The target is a DUF6471 domain-containing protein from Pseudomonadota.

Target sequence: MITQPDWTERASRYLKAELKRQGVTYDDLAARLNAIGFQETKASISNKISRGAFTAAFFLAALHVAGAQVVRIDDA

Starting nanobody, numbered sequentially along the chain: QVQLVESGGGLVQAGGSLRLSCAASGFTYEPIAMWWYRQAPGKEREWVAAIRVEDGIIWYADSVKGRFTISRDNAKNTVYLQMNSLKPEDTAVYYCNVLEKGPFFRYKEYWGQGTQVTVSA

Modelled complex:
């Protein structure tokens, strides 16, 4: 049985992996997200990513400003 | 076509100053943010400073805070980076980067070719 905590861990791992693939640090991500209207710091991003319980809006925006164009569910 | 042209790089002694410029043109939509990044040989690209076009809010990386100043000339669509108290560790190729807001919440990113900054001891 796959539970909600398992999915938060998958989301956390997915976002971490993509940021590393794109060469985007948490400082950089915060600056990119804030440019489009978010209010993030390095610490707030680290906490959100660690917990994996970020909003879908945060997830999609973070991936987008980091340079990802496609989310592949099978890769998560 | 969008073009970003950096200038103002060069060789300077430690403790010196340089002012970088990035002239941007050719946008289909209005740019919403402009950044400076840098990359030293053998290192990953590092974010340096950002300015949001709408309200002029500014962010700096901790490593440059208090020494570097980003600014923008609204009339010329040009962003500047004033670099003071330069250190050998600031040696890098500096890149201008611009975010354009496209349709359907698609943001498009453009990069300049970079300008070399070399700070001698």
């Amino acid at each position: 049985m796959i539970t909600q905590p398992d999915w938060t861990e998958r989301a956390s791992r997915y976002l971490k992996a993509e940021l590393k693939r794109q060469g985007v640090t948490y400082d950089d991500l915060a600056a990119r997200l804030n440019a489009i209207g978010f209010q993030e710091t390095k610490a707030s991003i680290s906490n959100k990513i660690s917990r994996g319980a970020f909003t879908a809006a945060f997830f999609l925006a973070a991936l987008h400003v980091a340079g990802a164009q496609v989310v592949r569910i099978d890769d998560a | 076509q969008v073009q970003l042209v950096e200038s103002g790089g060069g060789l300077v002694q430690a403790g010196g100053s340089l002012r970088l410029s990035c002239a941007a043109s050719g946008f289909t939509y209005e740019p919403i943010a402009m950044w400076w990044y840098r990359q030293a040989p053998g290192k990953e690209r590092e974010w340096v400073a950002a300015i949001r076009v709408e309200d002029g809010i500014i962010w700096y990386a901790d490593s440059v805070k208090g020494r570097f100043t980003i600014s923008r000339d609204n009339a010329k669509n040009t962003v500047y980076l004033q670099m003071n108290s330069l250190k050998p560790e600031d040696t890098a190729v500096y890149y201008c980067n611009v975010l354009e807001k496209g349709p359907f919440f698609r943001y498009k990113e453009y990069w300049g070719q970079g300008t070399q900054v070399t700070v001698s001891a």

All the structures and binding outcomes here are computed predictions, and none has been measured in the lab.

When I32V+R106F is modeled on the starting nanobody, the complex with the target is essentially unaffected. The mutations trim a CDR1 side chain and replace a CDR3 charge with an aromatic ring. Neither version docks convincingly, so there are no contacts to compare. The starting sequence remains the parent, the best design so far on which each mutant is built.

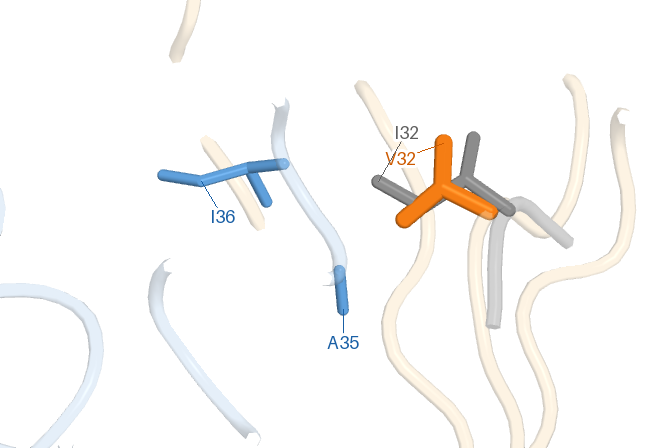
I32V near target Ala35 and Ile36, with the old side chain in gray, the new one in orange and target residues in blue. Each close-up shows one of several predicted models, with close polar atoms joined by dashes; the discussion ignores those that don't recur across predictions.

With L99M in CDR3, predicted binding improves. The nanobody now takes up a well-defined position, with its Met99 resting against target Val65. Methionine is longer and more flexible than leucine, so it may reach a hydrophobic surface that the branched side chain cannot. This mutant becomes the parent.

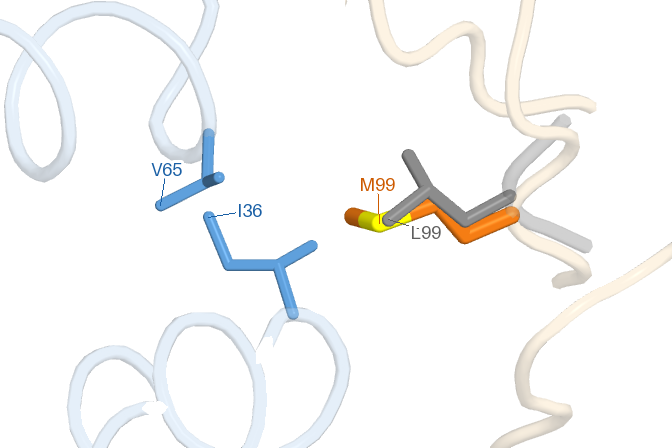
L99M beside target Ile36 and Val65.

Predicted binding by the R52M mutant trails that of the parent. In CDR2, Arg52 donates a hydrogen bond to the backbone of target Asn34 and lies against target Ala35. Methionine keeps much of the length but cannot make that bond, which may be why the docking becomes uncertain.

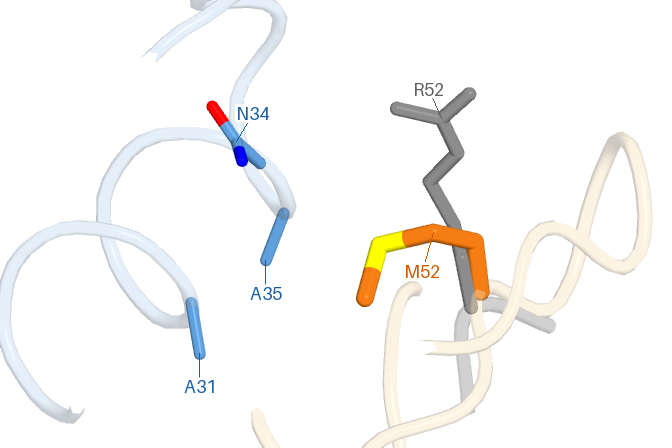
R52M with target Ala31, Asn34 and Ala35.

For R52P+R106I, the predicted binding outlook is negative. Again the nanobody gives up the side chain bonded to target Asn34, and no reliable placement emerges. Proline could also distort CDR2. Binder Arg106 only grazes target His64, which makes position 52 the likelier culprit, though the pair does not separate the two.

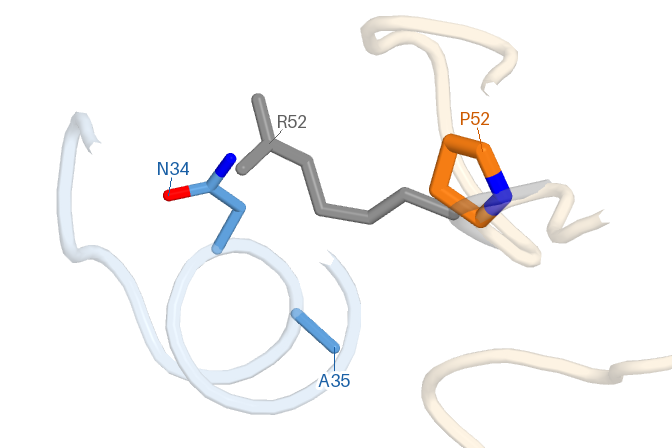
R52P next to target Asn34 and Ala35.

Modeling Y107D strongly destabilizes the complex. Tyr107 in CDR3 lays its ring against target Ile36 and His64, while its backbone hydrogen-bonds to that histidine. With aspartate, the nanobody has no dependable position. A short, charged side chain is costly to strip of water and is probably a poor cover for this partly hydrophobic patch.

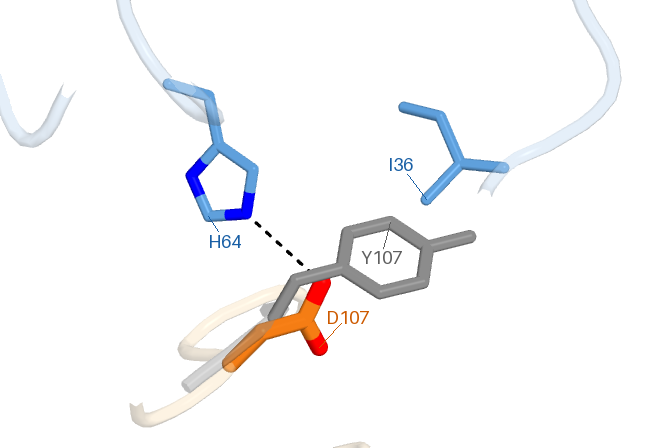
Y107D with target Ile36 and His64.

With F105L, computed binding holds steady. Phenylalanine and leucine at this CDR3 position both just brush target His64, suggesting that the ring adds little at the edge of the interface. The parent is still the L99M design.

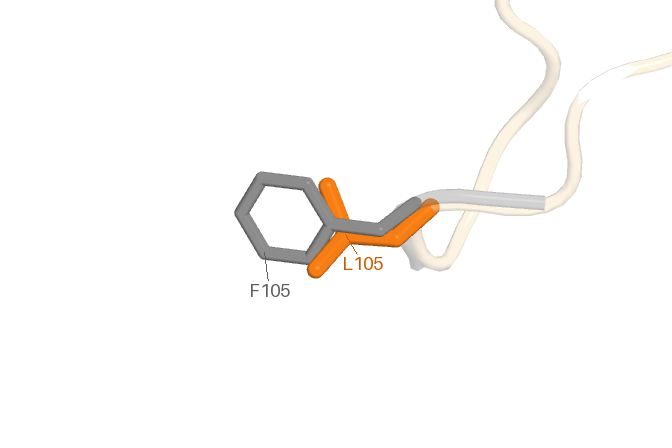
F105L, with no target residue near enough to draw.

Modeled binding by the I32V+A33G+A50M+K101R mutant surpasses that of the parent. The clearest change is in CDR2, where Ala50 hardly reaches target Ala31 but Met50 stretches along the target helix over Ala31, Asn34 and Ala35. In CDR1, Val32 keeps a faint contact with target Ala35 and Ile36, while Gly33 loses the alanine's brush with target Ala35. CDR3 position 101 has no consistent contact either way. The added coverage by methionine is a plausible explanation, but it is not tested alone, and all four mutations carry forward.

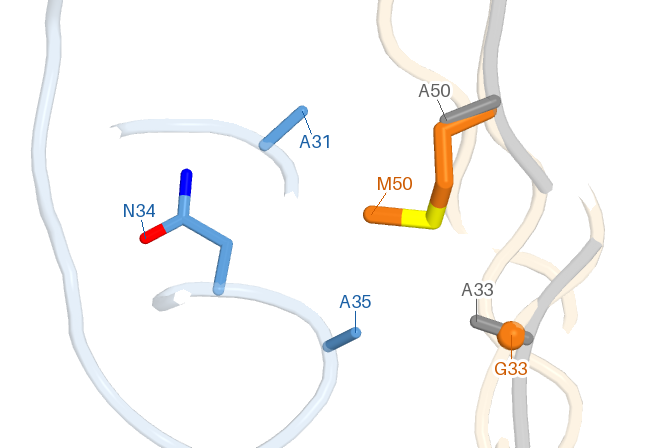
A50M and A33G near target Ala31, Asn34 and Ala35.

The computed binding outlook for Y107V is strongly negative. Valine preserves the backbone hydrogen bond to target His64 and sits against target His64 and Val65, while binder Met99 picks up target Arg32. What disappears is the contact with target Ile36. The backbone bond and the new contacts apparently cannot make up for the reach of the tyrosine ring.

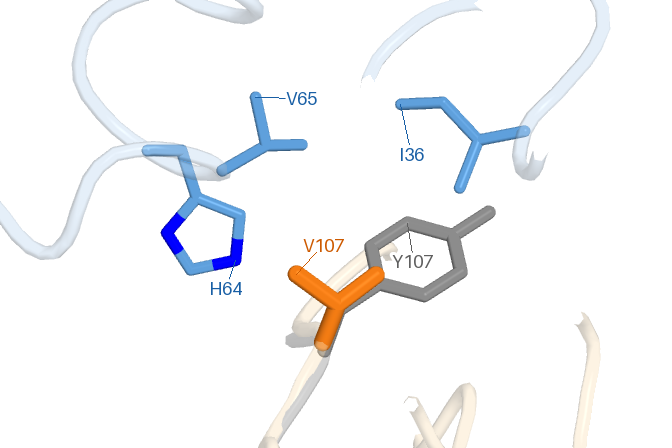
Y107V with target Ile36, His64 and Val65.

When R106F+Y107V is modeled, the complex is greatly destabilized. Binder Val107 again holds target His64 and Val65 but misses Ile36, and binder Met99 again meets target Arg32. Phe106 skims target His64 much as the arginine does. Framework Arg45 no longer sits close to the like-charged target Arg32, but any relief seems small beside the cost of losing the tyrosine.

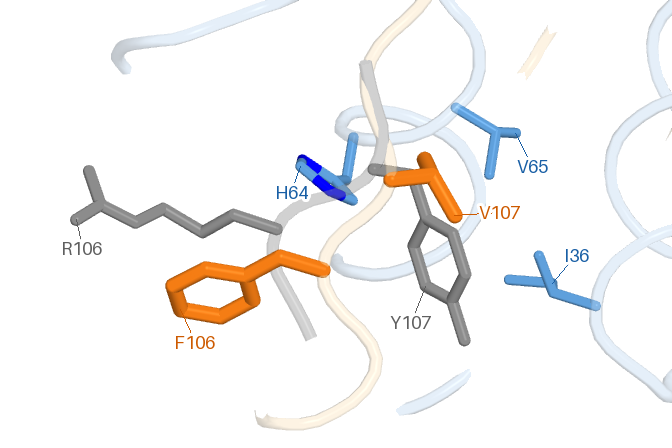
Y107V and R106F near target Ile36, His64 and Val65.

With V32T+M99F+F105W+Y107F, predicted binding weakens sharply, and the mutant cannot be placed with confidence. In the parent, binder positions 32 and 105 make only glancing contacts, whereas Met99 meets target Val65 and Tyr107 covers target Ile36 and His64. A rigid ring at 99 or the missing hydroxyl at 107 could be responsible, but four simultaneous mutations leave that open.

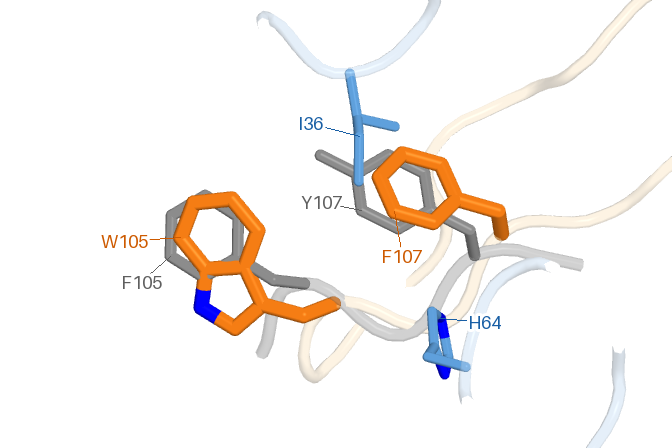
Y107F and F105W beside target Ile36 and His64.

Expected binding by the V32T+M50K+F105M+E109W mutant falls far behind that of the parent, with no trustworthy docking. Glu109 in CDR3 forms a salt bridge with target Arg32, which tryptophan cannot replace. Lysine at 50 brings a charge to where methionine covers target Ala31, Asn34 and Ala35. Either looks more damaging than the two peripheral mutations, although none is isolated.

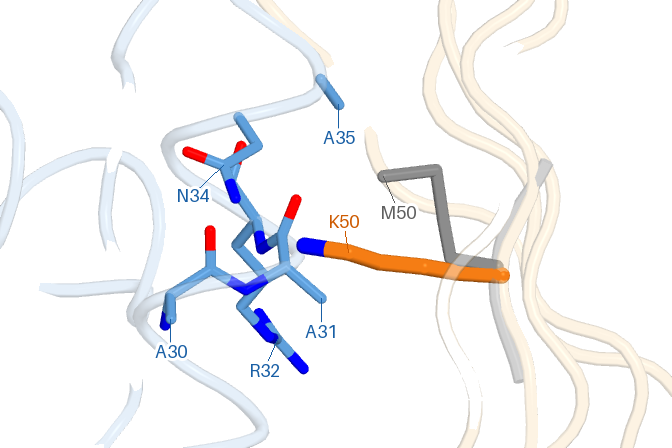
M50K laid onto the parent's pose, with target Ala30, Ala31, Arg32, Asn34 and Ala35.

For R106F alone, the modeled binding outlook is negative. Phenylalanine settles against target His64, which the arginine scarcely reaches, so the contacts do not explain the loss. More contact at one residue does not guarantee a better design.

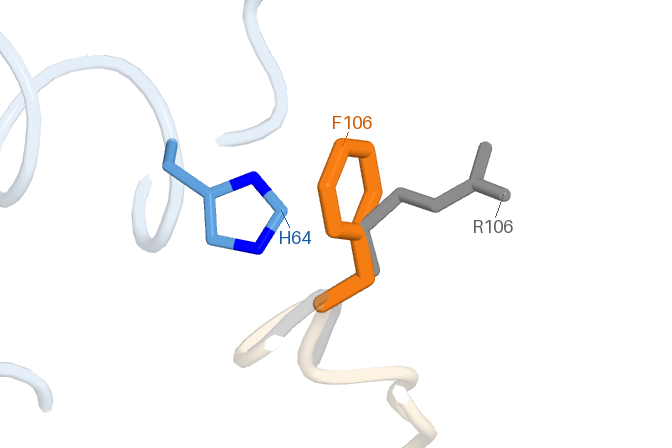
R106F next to target His64.

Modeling W59G+M99L+R106T+Y107F leaves the complex much less stable, with no clear binding position. Glycine removes the CDR2 ring that rests on target Asn34, and leucine undoes the earlier gain at binder position 99. The other two mutations alter CDR3 near target His64. Several losses may add up here, so this says little about phenylalanine at 107 by itself.

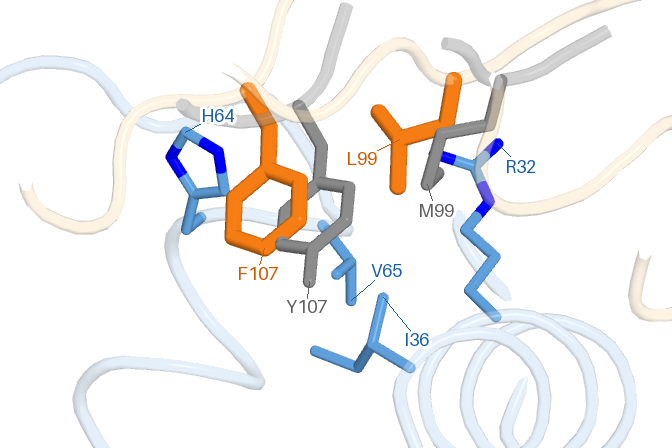
Y107F and M99L with target Arg32, Ile36, His64 and Val65.

With M50V+R52M+F105V+E109R, computed binding weakens, though the nanobody still docks. Val50 only just reaches target Ala31, and Met52 takes over the surface of target Ala31, Asn34 and Ala35 without the backbone hydrogen bond. Arg109 lies against target Arg32, turning a salt bridge into a pairing of like charges. Val105 stays marginal.

The surrounding contacts shift too. Binder Trp35 gains a hydrogen bond to target Asp28, and binder Trp59 moves from target Asn34 to Ala30 and Ala31. In the framework, Trp47 loses target Ala31 and Arg45 is no longer near target Arg32. The new contacts seem not to repay what is lost.

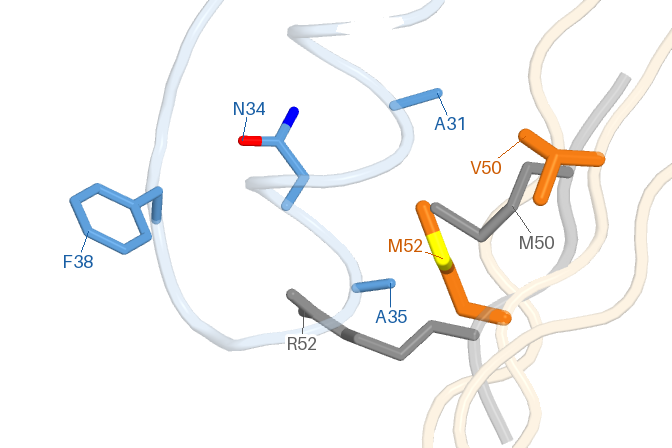
R52M and M50V near target Ala31, Asn34, Ala35 and Phe38.

Predicted binding by the W35M+F105Y mutant far surpasses that of the parent. In CDR1, Trp35 presses on target Arg32 and Ala35, while the slimmer Met35 keeps only the arginine. Binder Met99 now lies against that arginine as well, and Tyr105 remains at the fringe of target His64. Removing the bulky indole may let the two methionines fit along the aliphatic stem of target Arg32, but a contribution from the tyrosine cannot be excluded. Both mutations go into the new parent.

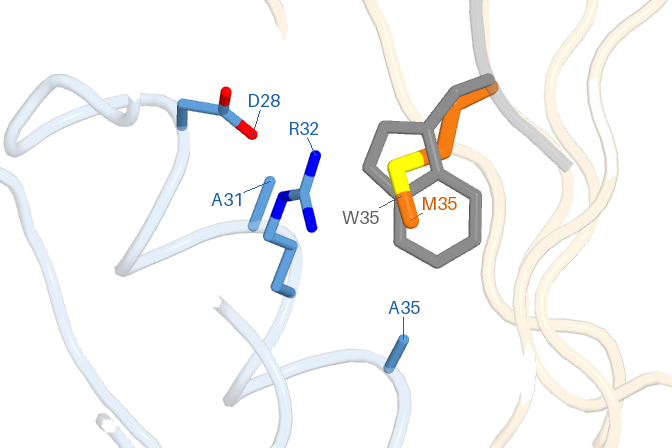
W35M with target Asp28, Ala31, Arg32 and Ala35.

The predicted binding outlook for Y105N+Y107W is negative. Trp107 keeps both the backbone hydrogen bond and the side-chain contact with target His64 but loses target Ile36, as valine does. Asn105 remains peripheral, and binder Met99 gains target Ala35. If position 107 is the cause, being large and aromatic is not enough there, and the ring also needs the shape to span both target residues.

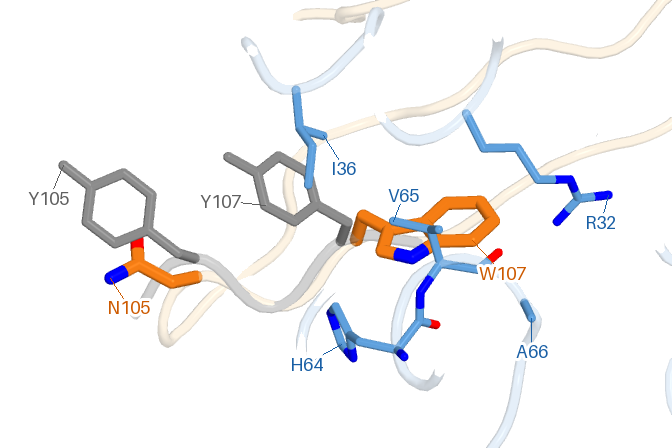
Y107W and Y105N with target Arg32, Ile36, His64, Val65 and Ala66.

When M50P is modeled, the complex is severely destabilized and its geometry becomes uncertain. Proline cannot reproduce methionine's reach across target Ala31, Asn34 and Ala35. Since earlier designs dock with a small alanine here, proline probably also disturbs the strand leading into the CDR2 loop.

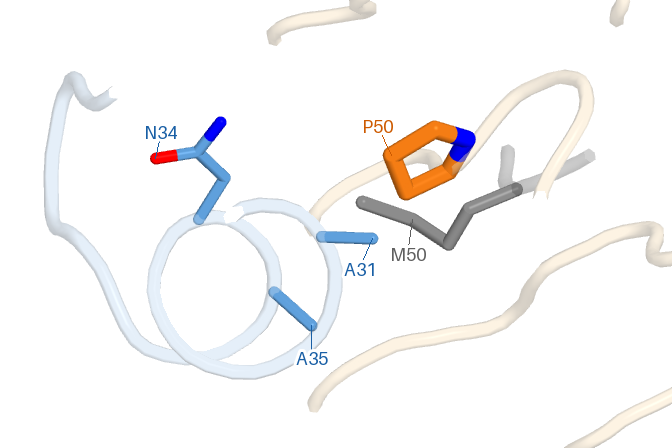
M50P beside target Ala31, Asn34 and Ala35.

With M35Q+R52N, expected binding drops steeply. Binder Gln35 only skirts target Ala31 and Arg32, whereas methionine sits firmly on the arginine. Asn52 retains the hydrogen bond to the target Asn34 backbone but loses the contact with target Ala35. That bond alone does not preserve the result, and the lost nonpolar contact at either or both positions may be what matters.

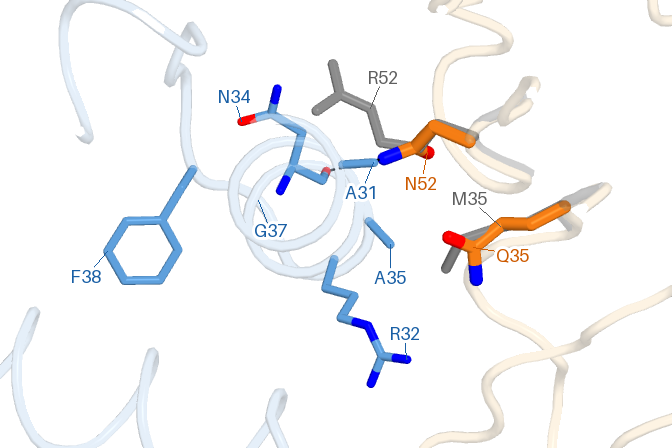
R52N and M35Q with target Ala31, Arg32, Asn34, Ala35, Gly37 and Phe38.

The best design overall is therefore the last parent, I32V+A33G+W35M+A50M+L99M+K101R+F105Y. It has a confidently modeled interface and is predicted to bind far better than the starting nanobody.

Final sequence: QVQLVESGGGLVQAGGSLRLSCAASGFTYEPVGMMWYRQAPGKEREWVAMIRVEDGIIWYADSVKGRFTISRDNAKNTVYLQMNSLKPEDTAVYYCNVMERGPFYRYKEYWGQGTQVTVSA

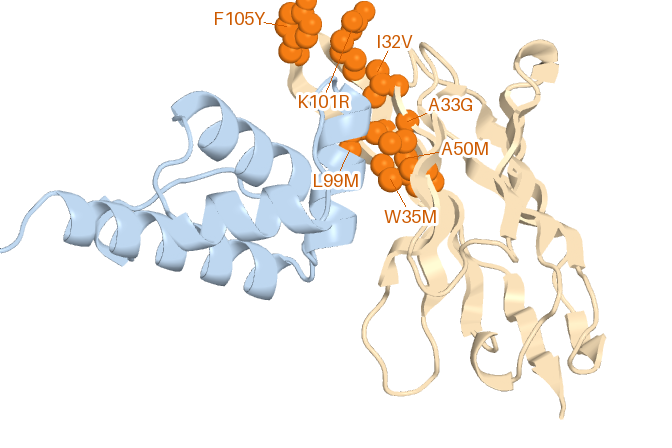
The whole final complex, with the target in pale blue, the binder in pale orange and side chains that differ from the start as orange spheres.

Against this target, the predictions favor a binder that covers the helical face from Asp27 to Ile36 and reaches across to His64. Flexible, nonpolar side chains suit the middle of that face, with binder Met35 and Met99 along target Arg32 and binder Met50 over target Ala31, Asn34 and Ala35. Around them, the favored design has Arg52 to bond to the target Asn34 backbone while touching Ala35, Tyr107 to span target Ile36 and His64, and an acidic Glu109 to pair with target Arg32. Three more binder aromatics complete the interface, though none is tested alone: Tyr37 hydrogen-bonds to target Asp28 and Arg32, Trp47 covers target Asp27, Asp28 and Ala31, and Trp59 rests on target Asn34.

On the binder, the predictions argue against replacing Tyr107 or Arg52, and against proline at 50 or phenylalanine at 106. A charge at 50, a polar residue at 35 and loss of the acid at 109 also look unfavorable, although that evidence comes only from combined mutations. Position 105, at the rim, appears to leave more room for variation.